Researcher: How does a nanobody grip a largely helical surface where a few hydrophobic side chains lie among many charged and polar ones? That is the problem at this site on a CoA-binding domain-containing protein.

The target sequence: MADDIEWILNNSRKIAVVGISDKPDRDSYRVAKYLSDNGYEIIPVNPMIQEWNGKKAYPDILSIPESIDVVDVFRKPDAVPEIVNQAISKRVKAIWLQEGIEHPDSEKRAMANGLRVVSNRCMMKEHRKLHRK

The starting nanobody: QVQLQESGGGLVQAGGSLRLSCAASGNISSILLMGWYRQAPGKEREFVAGIYKERLIYADSVKGRFTISRDNAKNTVYLQMNSLKPEDTAVYYCAALLSTGGGLYWGQGTQVTVSS

In silico complex, binder last:
Amino acid sequence: MADDIEWILNNSRKIAVVGISDKPDRDSYRVAKYLSDNGYEIIPVNPMIQEWNGKKAYPDILSIPESIDVVDVFRKPDAVPEIVNQAISKRVKAIWLQEGIEHPDSEKRAMANGLRVVSNRCMMKEHRKLHRK
Amino acid sequence: QVQLQESGGGLVQAGGSLRLSCAASGNISSILLMGWYRQAPGKEREFVAGIYKERLIYADSVKGRFTISRDNAKNTVYLQMNSLKPEDTAVYYCAALLSTGGGLYWGQGTQVTVSS
Repeated sequence: MADDIEWILNNSRKIAVVGISDKPDRDSYRVAKYLSDNGYEIIPVNPMIQEWNGKKAYPDILSIPESIDVVDVFRKPDAVPEIVNQAISKRVKAIWLQEGIEHPDSEKRAMANGLRVVSNRCMMKEHRKLHRK
Repeated sequence: QVQLQESGGGLVQAGGSLRLSCAASGNISSILLMGWYRQAPGKEREFVAGIYKERLIYADSVKGRFTISRDNAKNTVYLQMNSLKPEDTAVYYCAALLSTGGGLYWGQGTQVTVSS
């Protein structure tokens, strides 16, 4: 996991943020904004919104027409199995489950398919640790 | 467990067509995704087209040129590849993802070569 954290942060450009909010006071908004400000391309995924920060939002991972490096998940654990199915189908490189989100069976399935997996961590906090100034 | 048998690859001139077939056997009732991926030399294996549950899904690079279809009676998925380009040259792999767990099950691959 620790070397996956550094690898993902250093080797990813396109991040699909699943469960992203358009409300600025939500963690999913703040983390996505931070990542966008630090050079990552955010692909917003939430069926309930039309756009995020001027970018078209998609209802799920399968509807994204381009390649995805990381799927960053802000959804409750029971949503994780379907998210992993779609991530495997799209052959994403990594899945990141944000703080409080774990699903061990789905994590094992993702890893068995060659995906790097991080769980129960904030992508923003880990990026700050790696770039501590 | 699922077994996948591909056929239909070959050499074709740019602008031509090929049709790939993939027959599935084994635990076919659990298939969520059945589709096609490709790998050019020195590149990562990438998604091309698939049927996920009942949705037809295409990579942008093949939309309008490739058509995926399924014959449920034969448990076979077809990829009709029209208007082929040299950049379509790759080994094409049939793959399946099962609802019961595990990862993508892969066929052995079939070479598609598009000459200019």

Modeller: Every structure and every effect on binding here is computed rather than measured.

Researcher: Take Leu104 to Met in the binder's CDR3 loop. The leucine packs against target Ile88, and its backbone hydrogen-bonds to target Asn113. Where does the variant land relative to the start?

Modeller: Above it in predicted binding, so it becomes the current lead. Met104 keeps the backbone bond but loses the Ile88 contact. Binder Tyr52 now meets target Gln86, and binder Gly101 bonds to target Arg109, so the benefit may be indirect.

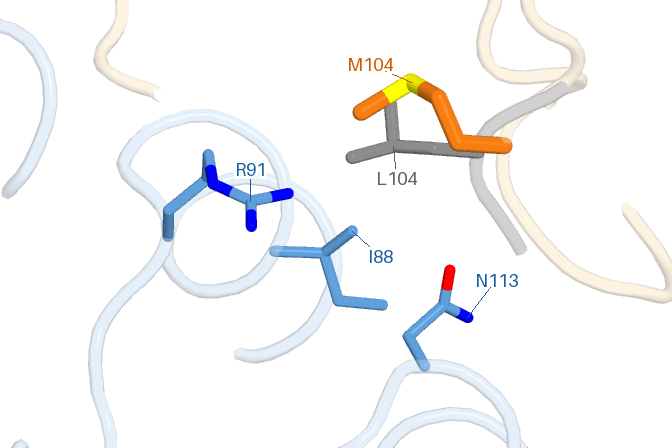
Leu104 to Met, with the old side chain gray, the new one orange, and target Ile88, Arg91 and Asn113 blue. The close-ups each come from a single predicted structure, whose polar contacts are dashed; some don't hold up in repeat predictions, and the text doesn't count them.

Researcher: Now combine Ile57 to Leu in CDR2 with Leu97 to Asp, Ser99 to Gln and Gly102 to Arg in CDR3. Ile57 touches target Leu62 and Leu97 target Ile88, while Ser99 grazes target Arg109 and Gly102's backbone bonds to it. Is this a poorer binder than the current lead?

Modeller: Yes, it is predicted to be far poorer, with no reliable placement. A charge beside hydrophobic Ile88 may be costly, but no mutation is isolated.

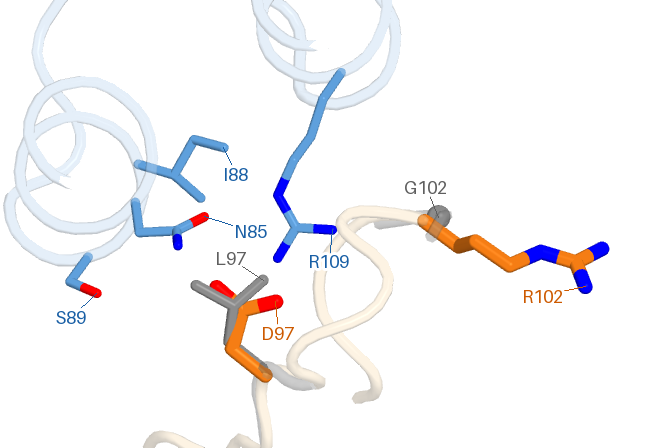
Leu97 to Asp and Gly102 to Arg, overlaid on the earlier pose near target Ile88 and Arg109.

Researcher: CDR2's Arg55 forms a salt bridge with target Asp60. How does Arg55 to Ile look for binding?

Modeller: Poor; predicted binding deteriorates sharply. Isoleucine makes no steady contact, and losing the charge pair probably outweighs new packing between binder Tyr37 and target Ser89.

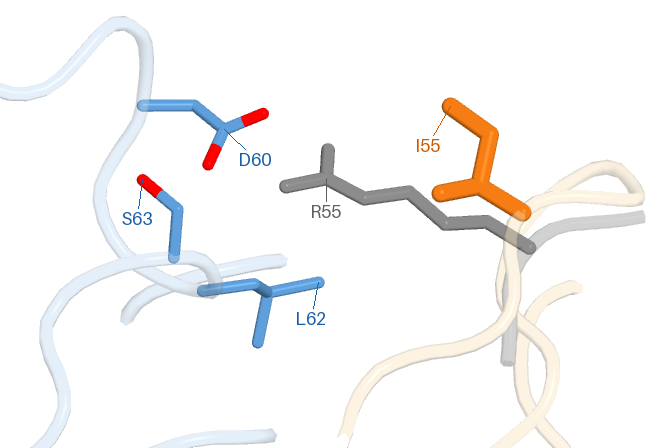
Arg55 to Ile beside target Asp60, Leu62 and Ser63.

Researcher: CDR2's Tyr52 lies against target Leu62, Glu82, Asn85 and Gln86, hydrogen-bonding to Glu82. Where does Tyr52 to Arg land?

Modeller: Far below the current lead in the predictions, without a dependable pose. Arginine could pair with glutamate, but probably cannot replace the ring's broad packing.

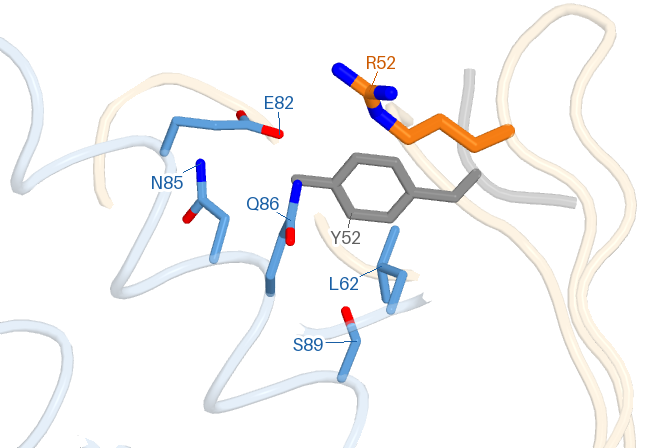
Tyr52 to Arg, overlaid on the earlier pose near target Leu62, Glu82 and Gln86.

Researcher: CDR1's Leu33 rests on target Ser89. Does Leu33 to Val make a poorer binder?

Modeller: Yes, far poorer as modelled, and its placement is uncertain. The shorter valine may not reach the helix.

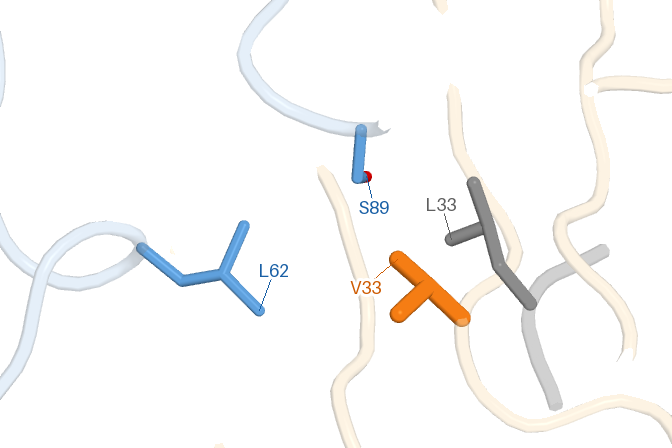
Leu33 to Val beside target Leu62 and Ser89.

Researcher: How do Leu33 to Asp, Lys53 to Gly, Leu97 to Ile and Met104 to Tyr look together? CDR2's Lys53 forms a salt bridge with target Glu82; the others contact target Ser89, Ile88 and Asn113, respectively.

Modeller: Poor; computed binding falls steeply and no clear pose emerges. Removing the bridge or charging a packing position could each hurt, but their effects cannot be separated.

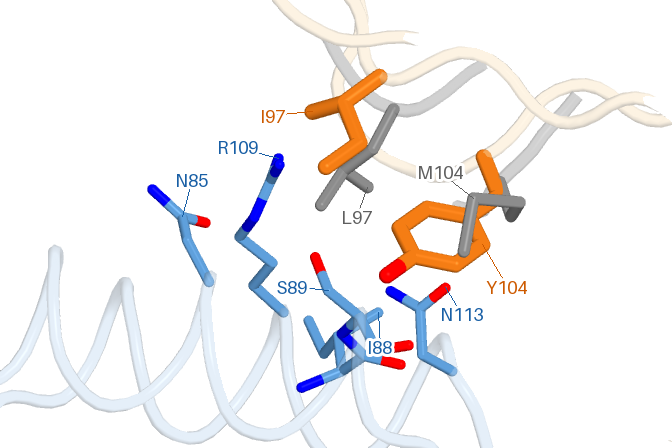
Met104 to Tyr and Leu97 to Ile, overlaid on the earlier pose near target Ile88 and Asn113.

Researcher: Lys53 to Arg alone keeps the positive charge facing target Glu82. Where does it land?

Modeller: Far below the current lead in predicted binding, with no trustworthy contacts to explain why. Charge alone seems insufficient; arginine's broader tip may fit badly.

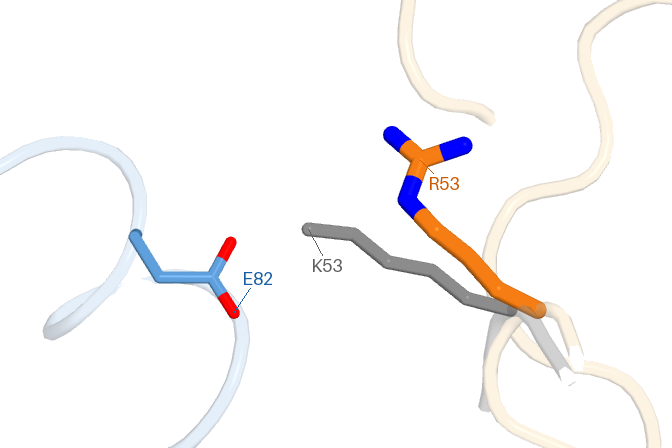
Lys53 to Arg, overlaid on the earlier pose near target Glu82.

Researcher: Back at the contact with target Ser89, does Leu33 to Thr give a poorer binder?

Modeller: Yes, a much poorer one is predicted, with no settled pose. Threonine is short and branched like valine, so it may lose the same packing.

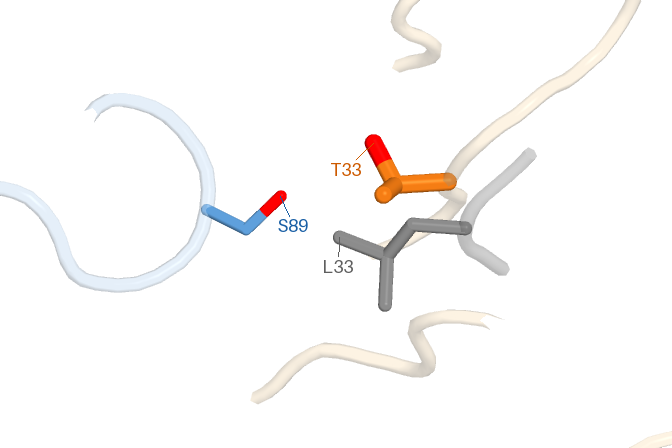
Leu33 to Thr beside target Ser89.

Researcher: The next step combines Leu32 to Tyr, Lys53 to Tyr, Leu97 to Trp and Thr100 to Gln. CDR1's Leu32 touches target Asn85, Lys53 pairs with target Glu82, Leu97 meets target Ile88, and CDR3's Thr100 brushes target Arg109. How does it look?

Modeller: Poor; modelled binding is far weaker and the pose unresolved. Three new aromatics may crowd the interface while the salt bridge disappears, though none can be blamed individually.

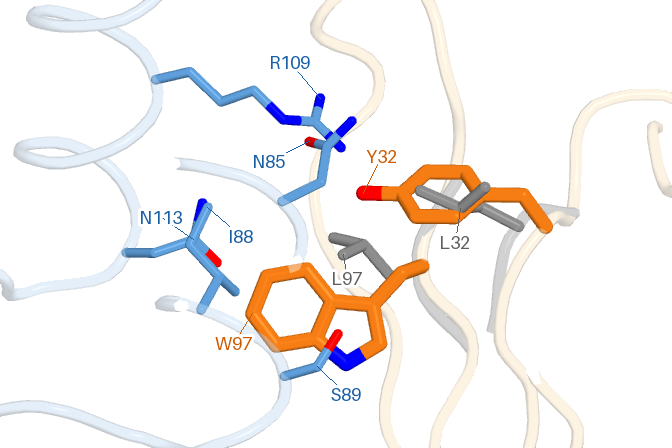
Leu97 to Trp and Leu32 to Tyr, overlaid on the earlier pose near target Asn85 and Ile88.

Researcher: Where does Leu33 to Met land, replacing the leucine on target Ser89 with another hydrophobic residue?

Modeller: Far below the current lead, as computed. Methionine still packs against Ser89, so the contacts don't explain the drop. Leucine's particular shape may matter more than reach.

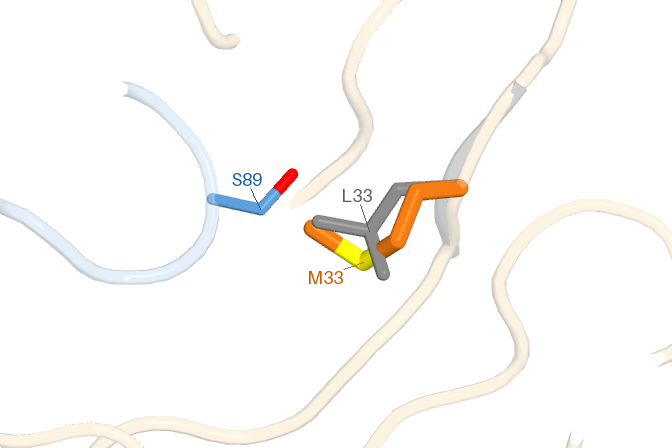
Leu33 to Met beside target Ser89.

Researcher: CDR3's Gly101 bonds through its backbone to target Arg109. Does Gly101 to Trp make a poorer binder?

Modeller: Yes, far poorer by prediction, with no convincing placement. The loop may need glycine's flexibility or lack room for a large ring.

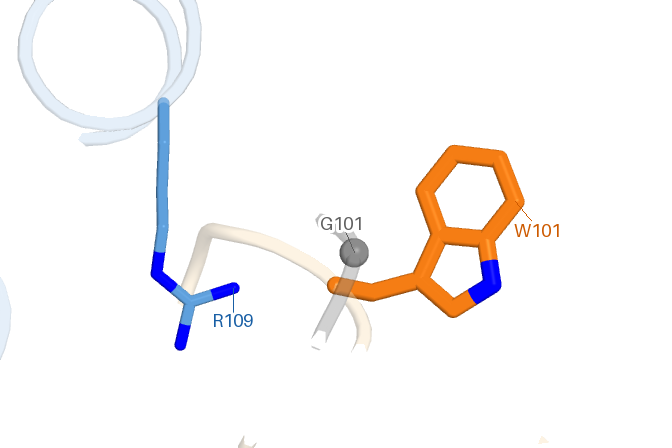
Gly101 to Trp, overlaid on the earlier pose near target Arg109.

Researcher: How does Leu97 to Phe look, at the contact with target Ile88?

Modeller: Poor; expected binding drops greatly and the pose is uncertain. Phenylalanine is hydrophobic too, so its bulk or flatness is the likelier problem.

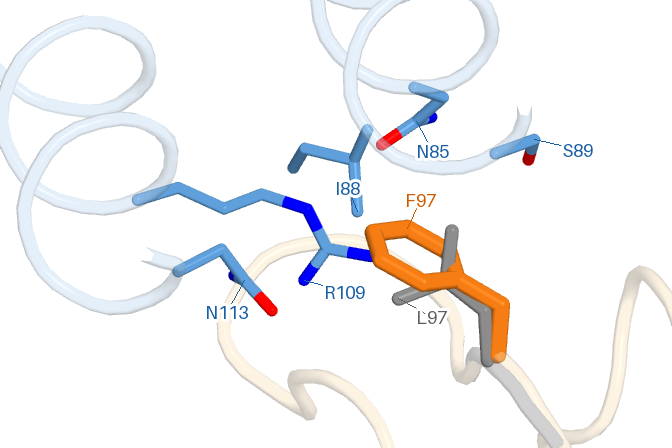
Leu97 to Phe, overlaid on the earlier pose near target Asn85, Ile88 and Arg109.

Researcher: And where does Leu33 to Lys land, again opposite target Ser89?

Modeller: Far below the current lead in modelled binding, without a reliable pose. Burying a charge may add to the cost of losing leucine's shape.

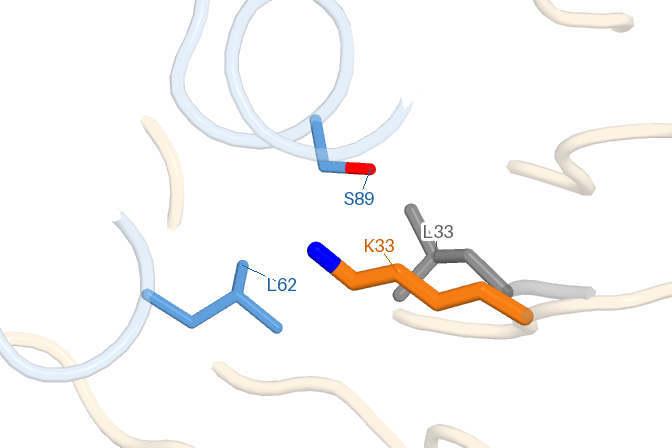
Leu33 to Lys, overlaid on the earlier pose near target Leu62 and Ser89.

Researcher: Consider Leu33 to Asp, Ile57 to Tyr, Thr100 to Ser and Met104 to Leu. The old residues contact target Ser89, Leu62, Arg109 (faintly) and Asn113, respectively. Is this a poorer binder?

Modeller: Yes, it is predicted to be much poorer, and it cannot be placed confidently. The other position 33 results make aspartate a suspect, but this step judges no mutation separately.

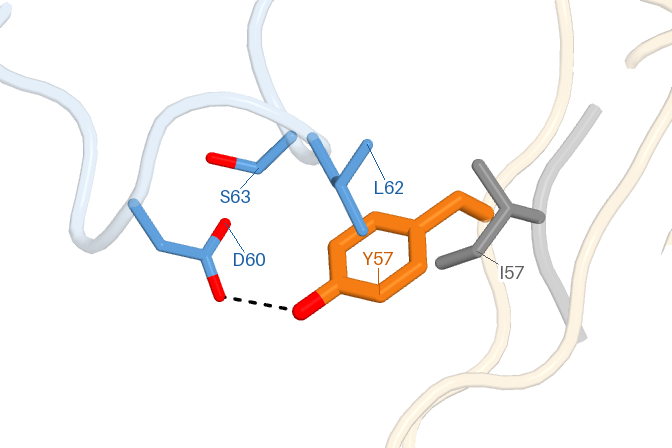
Ile57 to Tyr beside target Asp60, Leu62 and Ser63.

Researcher: CDR3's Gly103 only skims target Asn113. How does Gly103 to Leu look?

Modeller: Promising: predicted binding improves, and Leu103 joins Met104 in the current lead. It packs against target Ala112 and Asn113, probably covering surface that glycine leaves bare. Binder framework residues Tyr37 and Trp106 also gain packing against target Ser89 and Arg91, respectively.

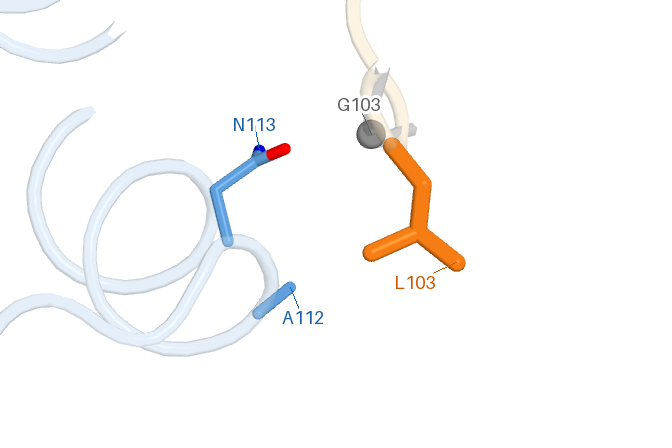
Gly103 to Leu beside target Ala112 and Asn113.

Researcher: Now take Ile28 to Thr, Ile57 to Tyr, Ala59 to Ile and Leu98 to Tyr. CDR1's Ile28 has no steady contact, Ile57 touches target Leu62, CDR2's Ala59 grazes target Pro65, and CDR3's Leu98 bonds through its backbone to target Arg109. Where does this land?

Modeller: Above the current lead in predicted binding, so all four carry forward. Tyr57 hydrogen-bonds to target Asp60 and packs against it and target Leu62 and Ser63, while binder Phe47 also reaches Leu62. Thr28 still lacks steady contact, Ile59 brushes target Pro65 and Lys90, and Tyr98 keeps the backbone bond. Tyr57's ring and hydroxyl plausibly suit this mixed patch, but the gain belongs to the set.

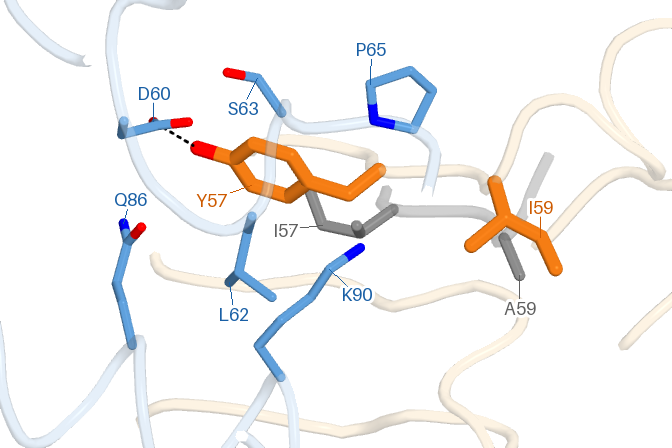
Ile57 to Tyr and Ala59 to Ile beside target Asp60, Leu62, Ser63, Pro65 and Lys90.

Researcher: Which design is best overall?

Modeller: That one, predicted to bind far better than the start, with a confidently modelled interface. It carries Ile28 to Thr, Ile57 to Tyr, Ala59 to Ile, Leu98 to Tyr, Gly103 to Leu and Leu104 to Met.

Its sequence: QVQLQESGGGLVQAGGSLRLSCAASGNTSSILLMGWYRQAPGKEREFVAGIYKERLYYIDSVKGRFTISRDNAKNTVYLQMNSLKPEDTAVYYCAALYSTGGLMYWGQGTQVTVSS

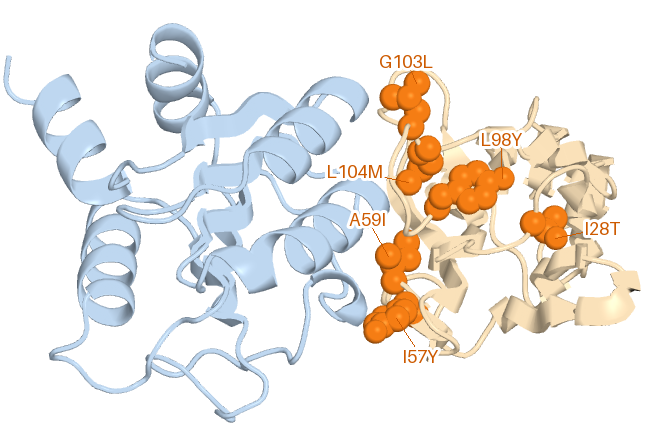
The final complex, with the target pale blue, the binder pale orange, and side chains that differ from the start as orange spheres.

Researcher: What does this target want from a binder?

Modeller: The predictions favor closely fitted packing alongside polar bonds. Binder leucines 32, 33 and 97 cover target Asn85, Ile88 and Ser89. Binder Tyr52 and Tyr57 lay rings against target Leu62 while bonding to nearby acids, and binder Lys53 pairs with target Glu82. Binder Arg55 seems worth keeping, although its salt bridge is absent from the final model.

In CDR3, they favor glycines at 101 and 102, whose backbones bond to target Arg109, then Leu103 against target Ala112 and Asn113, and Met104, which touches target Ile88 in the final model. Framework Tyr37, Arg45 and Trp106 pack around target Arg91.

They disfavor shorter, polar or more flexible substitutes for binder Leu33, aromatic bulk at 97 or 101, and arginine at 52 or 53. Matching charge or hydrophobicity alone appears insufficient, so the shape should match too.